The target is the ferrous iron transporter FeoA-like domain-containing protein from Eubacteriales.

Target sequence: MSLSDLQIGQSGVIQSISGNEKLAKRLLALGCLEGTEVKLKARSPFKDPLIITFRGFDLAIRKNDAKNIILA

Starting nanobody, numbered sequentially along the chain: EVQLVESGGGLVQPGRSLTLSCAASGFAVSRDIMGWYRQAPGKQRELVAAIGGGRTHYIDSVRGRFTISRDNAKNSIYLQMNSLRPEDTALYYCARTPNLKYESVGYVYWGQGTQVTVSS

Co-folded model of the target and the binder:
């Protein structure tokens, strides 16, 4: 199950980030790493990107990159 | 410091019109994807309309009734809402979504919201 599979309002815990080192580095710099709980807050304009929240702030992530974020 | 300030909400009868405004500071509205979202009590926040990248988008329930526009000189976006219905009742939020052309992730910013109530 990946981040892209969440329904709006559903949460998941990040297990791994595969296949995209730049994405993993950017998320780590934002404090969004393995073991972090994230929630899908909204679907973005144009059906891409996804809007997720964790620890009180919101990020936009491309749909194709969200498929690389595996949830526990 | 990024700020988004919505205004123009109110109580109106069905069939009437309202214009919502969102004044932005700390970034240029021309650079990013700007959108209007709404949230009714007990429901999830939903997209209403968006503008950016030379395109506009509307959800089906508002297409033909609502128009999003942008004024780059005033660094503002607007939502013209015509033929308002009771189901349009919600707290309306302005949002900035980063243009993710070169990045996989970026911050989303929201305003505080402006209430629109459509009732007899």
């Amino acid at each position: 199950m990946s981040l892209s599979d969440l329904q709006i309002g559903q949460s998941g815990v990040i297990q791994s980030i595969s296949g995209n080192e730049k994405l993993a580095k950017r998320l780590l710099a934002l404090g969004c790493l393995e073991g972090t709980e994230v929630k899908l807050k909204a679907r973005s304009p144009f059906k891409d990107p996804l809007i997720i929240t964790f620890r009180g702030f919101d990020l936009a992530i491309r749909k194709n990159d969200a498929k690389n974020i595996i949830l526990a | 410091e990024v700020q988004l300030v919505e205004s123009g909400g109110g109580l109106v009868q069905p069939g009437r019109s309202l214009t919502l405004s969102c004044a932005a500071s700390g970034f240029a509205v021309s650079r990013d994807i700007m959108g209007w979202y709404r949230q009714a009590p007990g429901k999830q926040r939903e997209l209403v309309a968006a503008i950016g990248g030379g395109r506009t988008h509307y959800i089906d329930s508002v297409r033909g009734r609502f128009t999003i526009s942008r004024d780059n000189a005033k660094n503002s976006i607007y939502l013209q809402m015509n033929s308002l219905r009771p189901e349009d009742t919600a707290l309306y939020y302005c949002a900035r979504t980063p243009n993710l052309k070169y990045e996989s992730v970026g911050y989303v910013y929201w305003g505080q919201g402006t209430q629109v109530t459509v009732s007899s």

Nothing here is measured in a laboratory: both the structures and the effect of each swap are computed predictions.

K101A is flagged as probably indistinguishable in predicted binding from the running best, which at this point is the starting design. Lys101, in the binder's CDR3 loop, only grazes the target's Arg62, and alanine does the same. Two other binder residues, Thr97 and Ser104, lose some packing without evident cost. The long, positively charged side chain appears to contribute little, and the starting design stays.

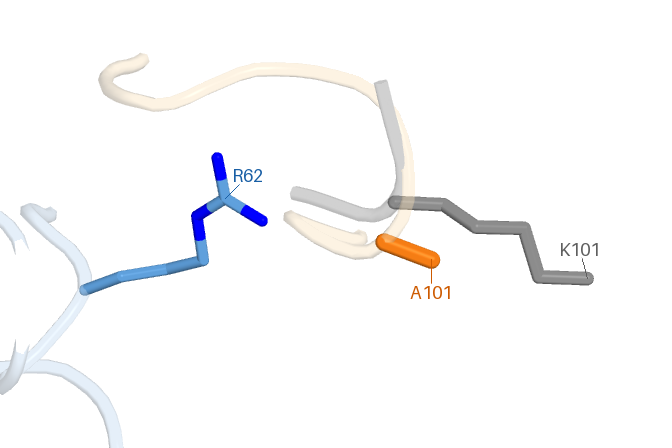
K101A beside the target's Arg62, with the old side chain in gray, the new one in orange and the target residue in blue. Each close-up shows one of several predicted models, with close polar atoms joined by dashes; only those that persist from model to model count as bonds in the text.

Against this target, the Y107L variant is predicted to be about as good a binder as the running best. Tyr107 of CDR3 lies against the target's Leu30 and Leu59. Leucine keeps the contact with Leu59 and trades Leu30 for the target's Phe57, while the binder's Val105 also loses touch with Leu30. One hydrophobic arrangement seems to serve as well as the other, and the swap is not kept.

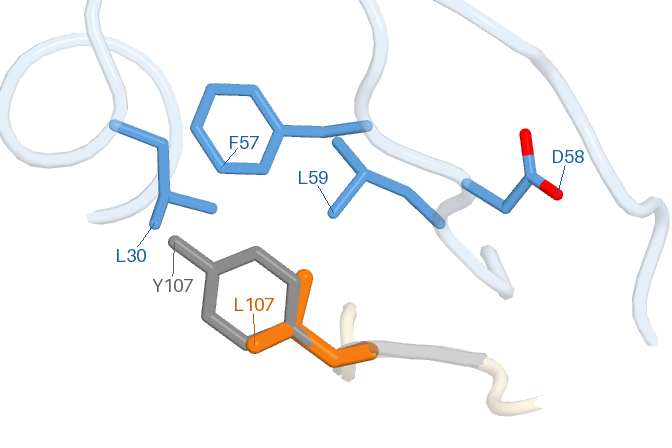
Y107L with the target's Leu30, Phe57, Asp58 and Leu59.

For the swap T97M, the computed verdict is neutral for binding. Thr97 of CDR3 rests on the target's Pro49, whereas the longer methionine reaches Pro45 and Ile51 instead. Hydrogen bonds also appear from the binder's Tyr37 to the backbone of the target's Arg43, and from the backbone of the binder's Val105 to the target's Arg26. These gains may be offset by the lost contact and the cost of ordering a flexible side chain. Threonine stays.

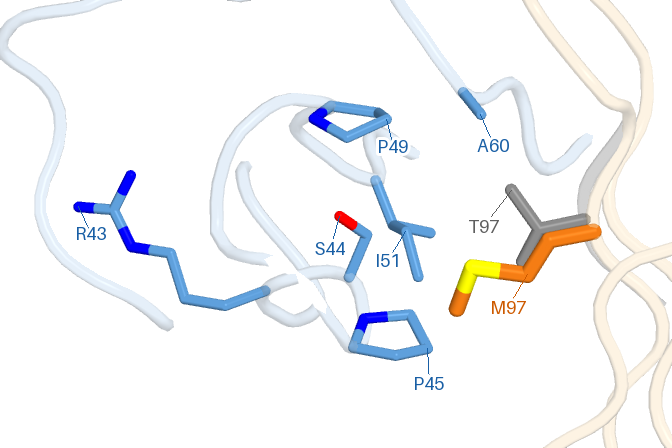
T97M among target residues including Pro45, Pro49 and Ile51.

The sequence containing E103D is expected to bind the target with essentially unchanged tightness. Glu103 of CDR3 forms a salt bridge with the target's Arg26 and uses its backbone to hydrogen-bond to the target's Arg62. Aspartate keeps the charge but is one carbon shorter; it loses both interactions and merely brushes Arg62. Salt bridges often yield little net benefit because both partners must shed water, which may be the case here. The running best is unchanged.

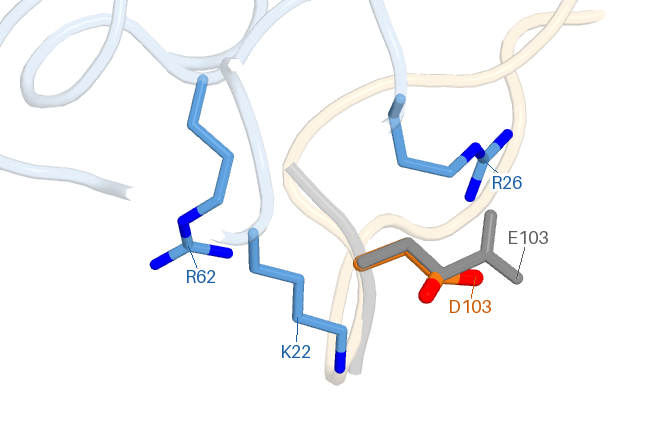
E103D with the target's Lys22, Arg26 and Arg62.

E103T registers in the prediction as probably no tighter or looser than the running best. Threonine removes the charge altogether and, like aspartate, gives up the bonds to the target's Arg26 and Arg62. The binder's Thr97 also slips off the target's Pro49. Together, the two swaps suggest that position 103 needs no negative charge in this version of the loop, but neither displaces glutamate.

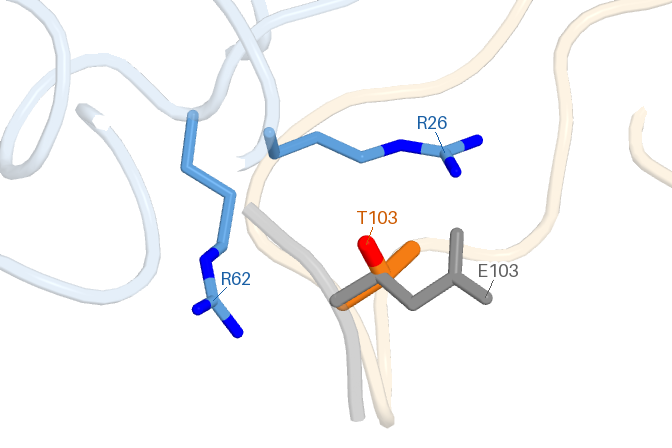
E103T with the target's Arg26 and Arg62.

The G52Y variant is modelled as a better binder of the target than the running best. Gly52, in CDR2, has no side chain and scarcely reaches Phe46, which sits in a target loop. Tyrosine settles against that ring, and the added aromatic packing plausibly outweighs the packing lost between the binder's Gln44 and the target's Ile8, and between the binder's Ser104 and the target's Asp65. G52Y is carried forward.

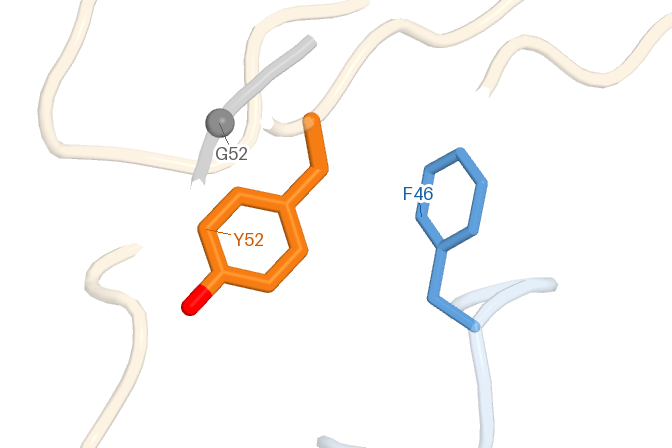
G52Y beside the target's Phe46.

With the change T97I, the predicted effect is stabilizing for binding. Isoleucine keeps threonine's contact with the target's Pro49 and adds Pro45 and Ile51, so it spans a nonpolar patch that methionine covers only in part. Nearby, the binder's Ile33 gains the target's Pro45, and the binder's Tyr37 meets the target's Ala42 and hydrogen-bonds to the backbone of Arg43. The binder's Arg45 stops pressing on the target's Lys41. The same hydrogen bond appears with the neutral T97M, so the fit of the branched side chain is the likelier explanation, although methionine is tested without G52Y. T97I joins the running best.

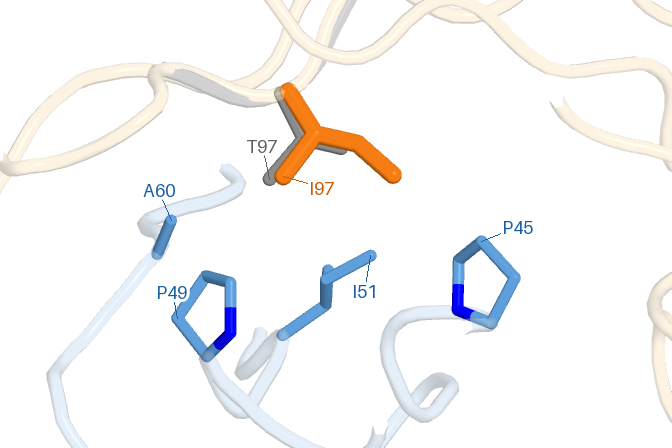
T97I with the target's Pro45, Pro49, Ile51 and Ala60.

The sequence containing G106W is predicted to hold the target more loosely. Gly106 of CDR3 makes a main-chain hydrogen bond with Ala60, in a target strand. Tryptophan preserves that bond and adds contact with the target's Arg26, but the binder's Ala50 and Trp110 lose their packing against the target's Phe46 and Lys41, respectively. A side chain here may strain the loop and alter how the binder sits. Glycine is retained.

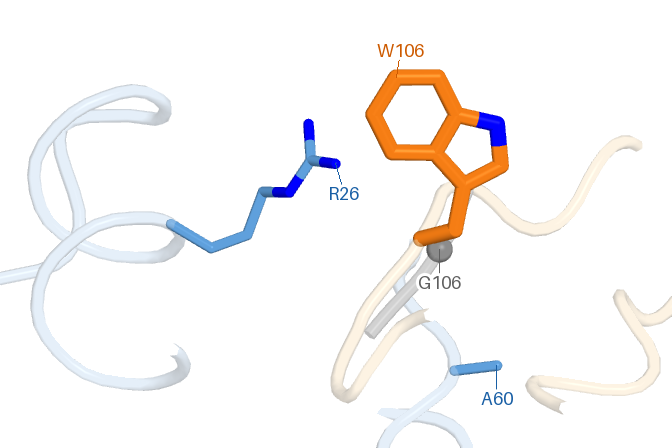
G106W with the target's Arg26 and Ala60.

I33V comes out as probably indistinguishable from the running best in computed binding. Ile33, in CDR1, lies against the target's Pro45 and Phe46, and valine reaches both despite being one carbon smaller. The extra carbon appears dispensable, but removing it brings no advantage, so isoleucine remains.

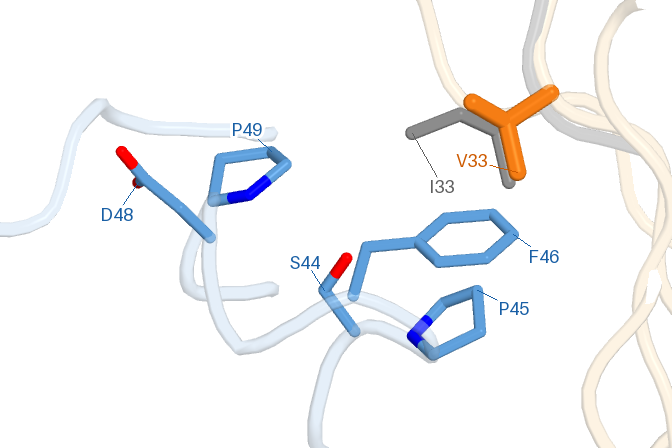
I33V near target residues including Pro45, Phe46 and Pro49.

Toward the target, the V108M variant is predicted to be a far worse binder than the running best. Val108 of CDR3 nestles among the target's Ile51, Asp58, Leu59 and Ala60, and its backbone pairs with that of Asp58. Methionine keeps the hydrogen bond and most of the packing, losing only Ala60, which hardly accounts for so large a drop. A reasonable inference is that short, beta-branched valine both fits this surface and favors the extended backbone needed for strand pairing. The swap is dropped.

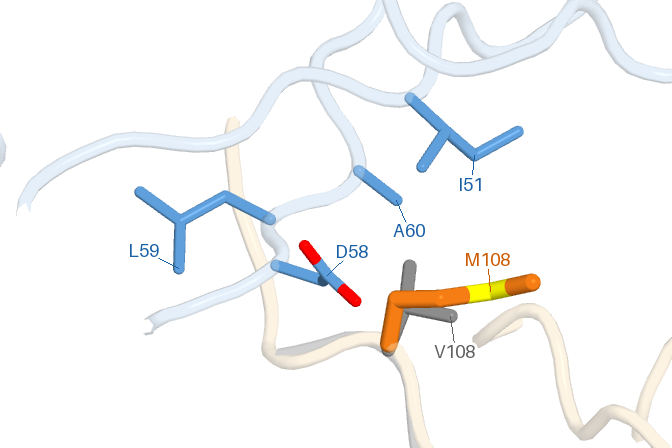
V108M with the target's Ile51, Asp58, Leu59 and Ala60.

For S104P, the computed verdict is strongly stabilizing for binding. In the running best, Ser104 of CDR3 touches the target's Leu23 and Asp65, hydrogen-bonds to Asp65 and pairs its backbone with that of the target's Arg62. Proline gives up both hydrogen bonds and lies against Lys22 and Leu23 on a target helix. The binder's Glu103 gains a salt bridge to Lys22, while the backbone of the binder's Lys101 loses a hydrogen bond to Arg62. Nonpolar contact with the helix seems to be worth more than these hydrogen bonds, and the ring may also steady the loop. S104P is carried forward.

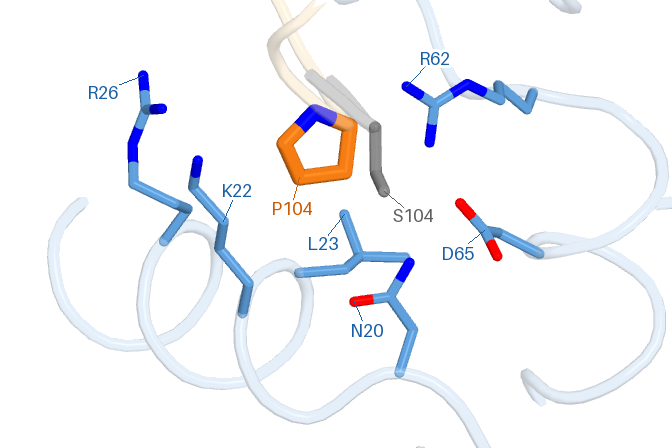
S104P among target residues including Lys22, Leu23, Arg62 and Asp65.

The sequence containing P104V is expected to bind about as tightly as the running best. Valine covers the same target residues, Lys22 and Leu23, although the binder's Glu103 loses its bridge to Lys22 and the binder's Val105 loses the target's Ile61. This suggests that neither the proline ring nor the added salt bridge is essential, and that a compact nonpolar side chain is what suits the site. Proline stays.

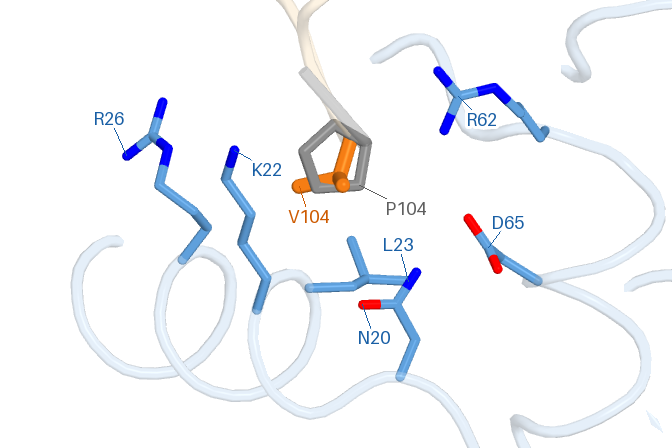
P104V among target residues including Lys22, Leu23 and Arg26.

G106A is flagged by the prediction as probably far looser than the running best. Alanine keeps the main-chain hydrogen bond to the target's Ala60, and the contacts offer no explanation for the drop. Since both a methyl group and a large ring fare badly at this binder position, the loop may need a backbone shape or a closeness of approach that only glycine comfortably allows. The swap is not kept.

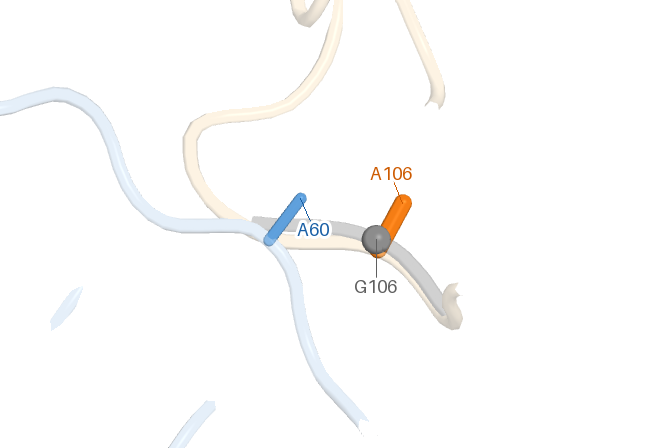
G106A beside the target's Ala60.

The E103Y variant is modelled as a worse binder of the target than the running best. Tyrosine retains the backbone hydrogen bond to the target's Arg62 but forfeits the salt bridges to Lys22 and Arg26, and the binder's Val105 loses contact with the target's Leu23 and Ile61. Aspartate and threonine are tolerated here in the starting design, so lost salt bridges may not be the whole cause. The bulky ring may disturb the neighboring packing, or the charge may matter more once Pro104 is present in the binder. Glutamate remains.

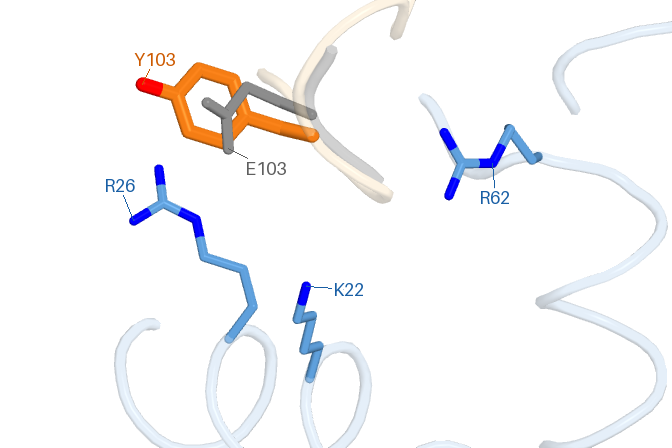
E103Y with the target's Lys22, Arg26 and Arg62.

The change P104Y is computed to be destabilizing for binding. Tyrosine still meets the target's Lys22 and Leu23 and extends to Asn20. However, the binder's Glu103 loses its bridges to the target's Lys22 and Arg26, and the binder's Val105 parts from Leu23. Set beside proline and valine, tyrosine appears too large, gaining its own contact at its neighbors' expense. Proline is retained.

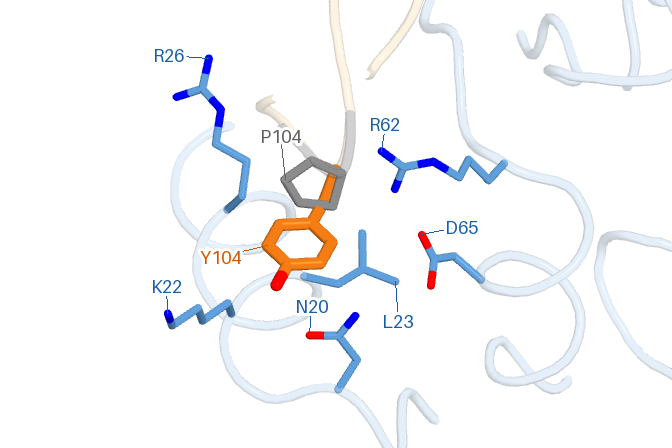
P104Y among target residues including Asn20, Lys22, Leu23 and Arg26.

The sequence containing K101Y is predicted to bind the target more loosely. Tyrosine, like lysine, makes only glancing contact with the target's Arg62, so the contacts leave the result unexplained. Given that alanine is tolerated here in the starting design, an effect of aromatic bulk on the loop seems likelier than a need for positive charge. Lysine stays.

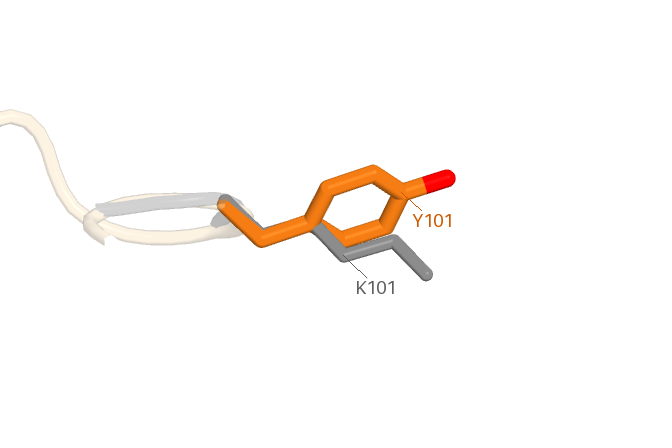
K101Y in the binder, with no target residue near enough to be drawn.

The best design overall carries G52Y/T97I/S104P. It is predicted to bind far better than the starting nanobody, and its interface is modelled with confidence.

Final sequence: EVQLVESGGGLVQPGRSLTLSCAASGFAVSRDIMGWYRQAPGKQRELVAAIYGGRTHYIDSVRGRFTISRDNAKNSIYLQMNSLRPEDTALYYCARIPNLKYEPVGYVYWGQGTQVTVSS

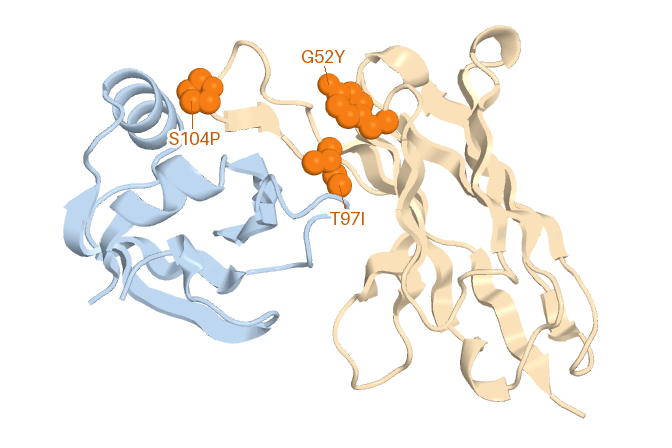
The whole final complex, with the target in pale blue, the binder in pale orange and the side chains that differ from the start as orange spheres.

The predictions favor a binder whose CDR3 runs along the target strand from Asp58 to Ile61, held by main-chain hydrogen bonds from the binder's Gly106 and Val108. Both are best left as they are, since even alanine at 106 or methionine at 108 carries a large predicted penalty. The binder's Leu100 and Val105 supply hydrophobic packing along the same stretch, though no variant tests them.

Around this core, the predictions reward well-sized nonpolar surfaces: an aromatic ring at binder position 52 against the target's Phe46, a branched isoleucine at 97 across the target's Pro45, Pro49 and Ile51, and a compact proline or valine at 104 against the target's Lys22 and Leu23. Binder positions 33 and 107 accept the smaller hydrophobic residues tried, and 101 and 103 can lose their charge, at least in the starting design. Bulky aromatics at binder positions 101, 103, 104 and 106 are best avoided, because each weakens predicted binding, even where the new ring adds a contact of its own.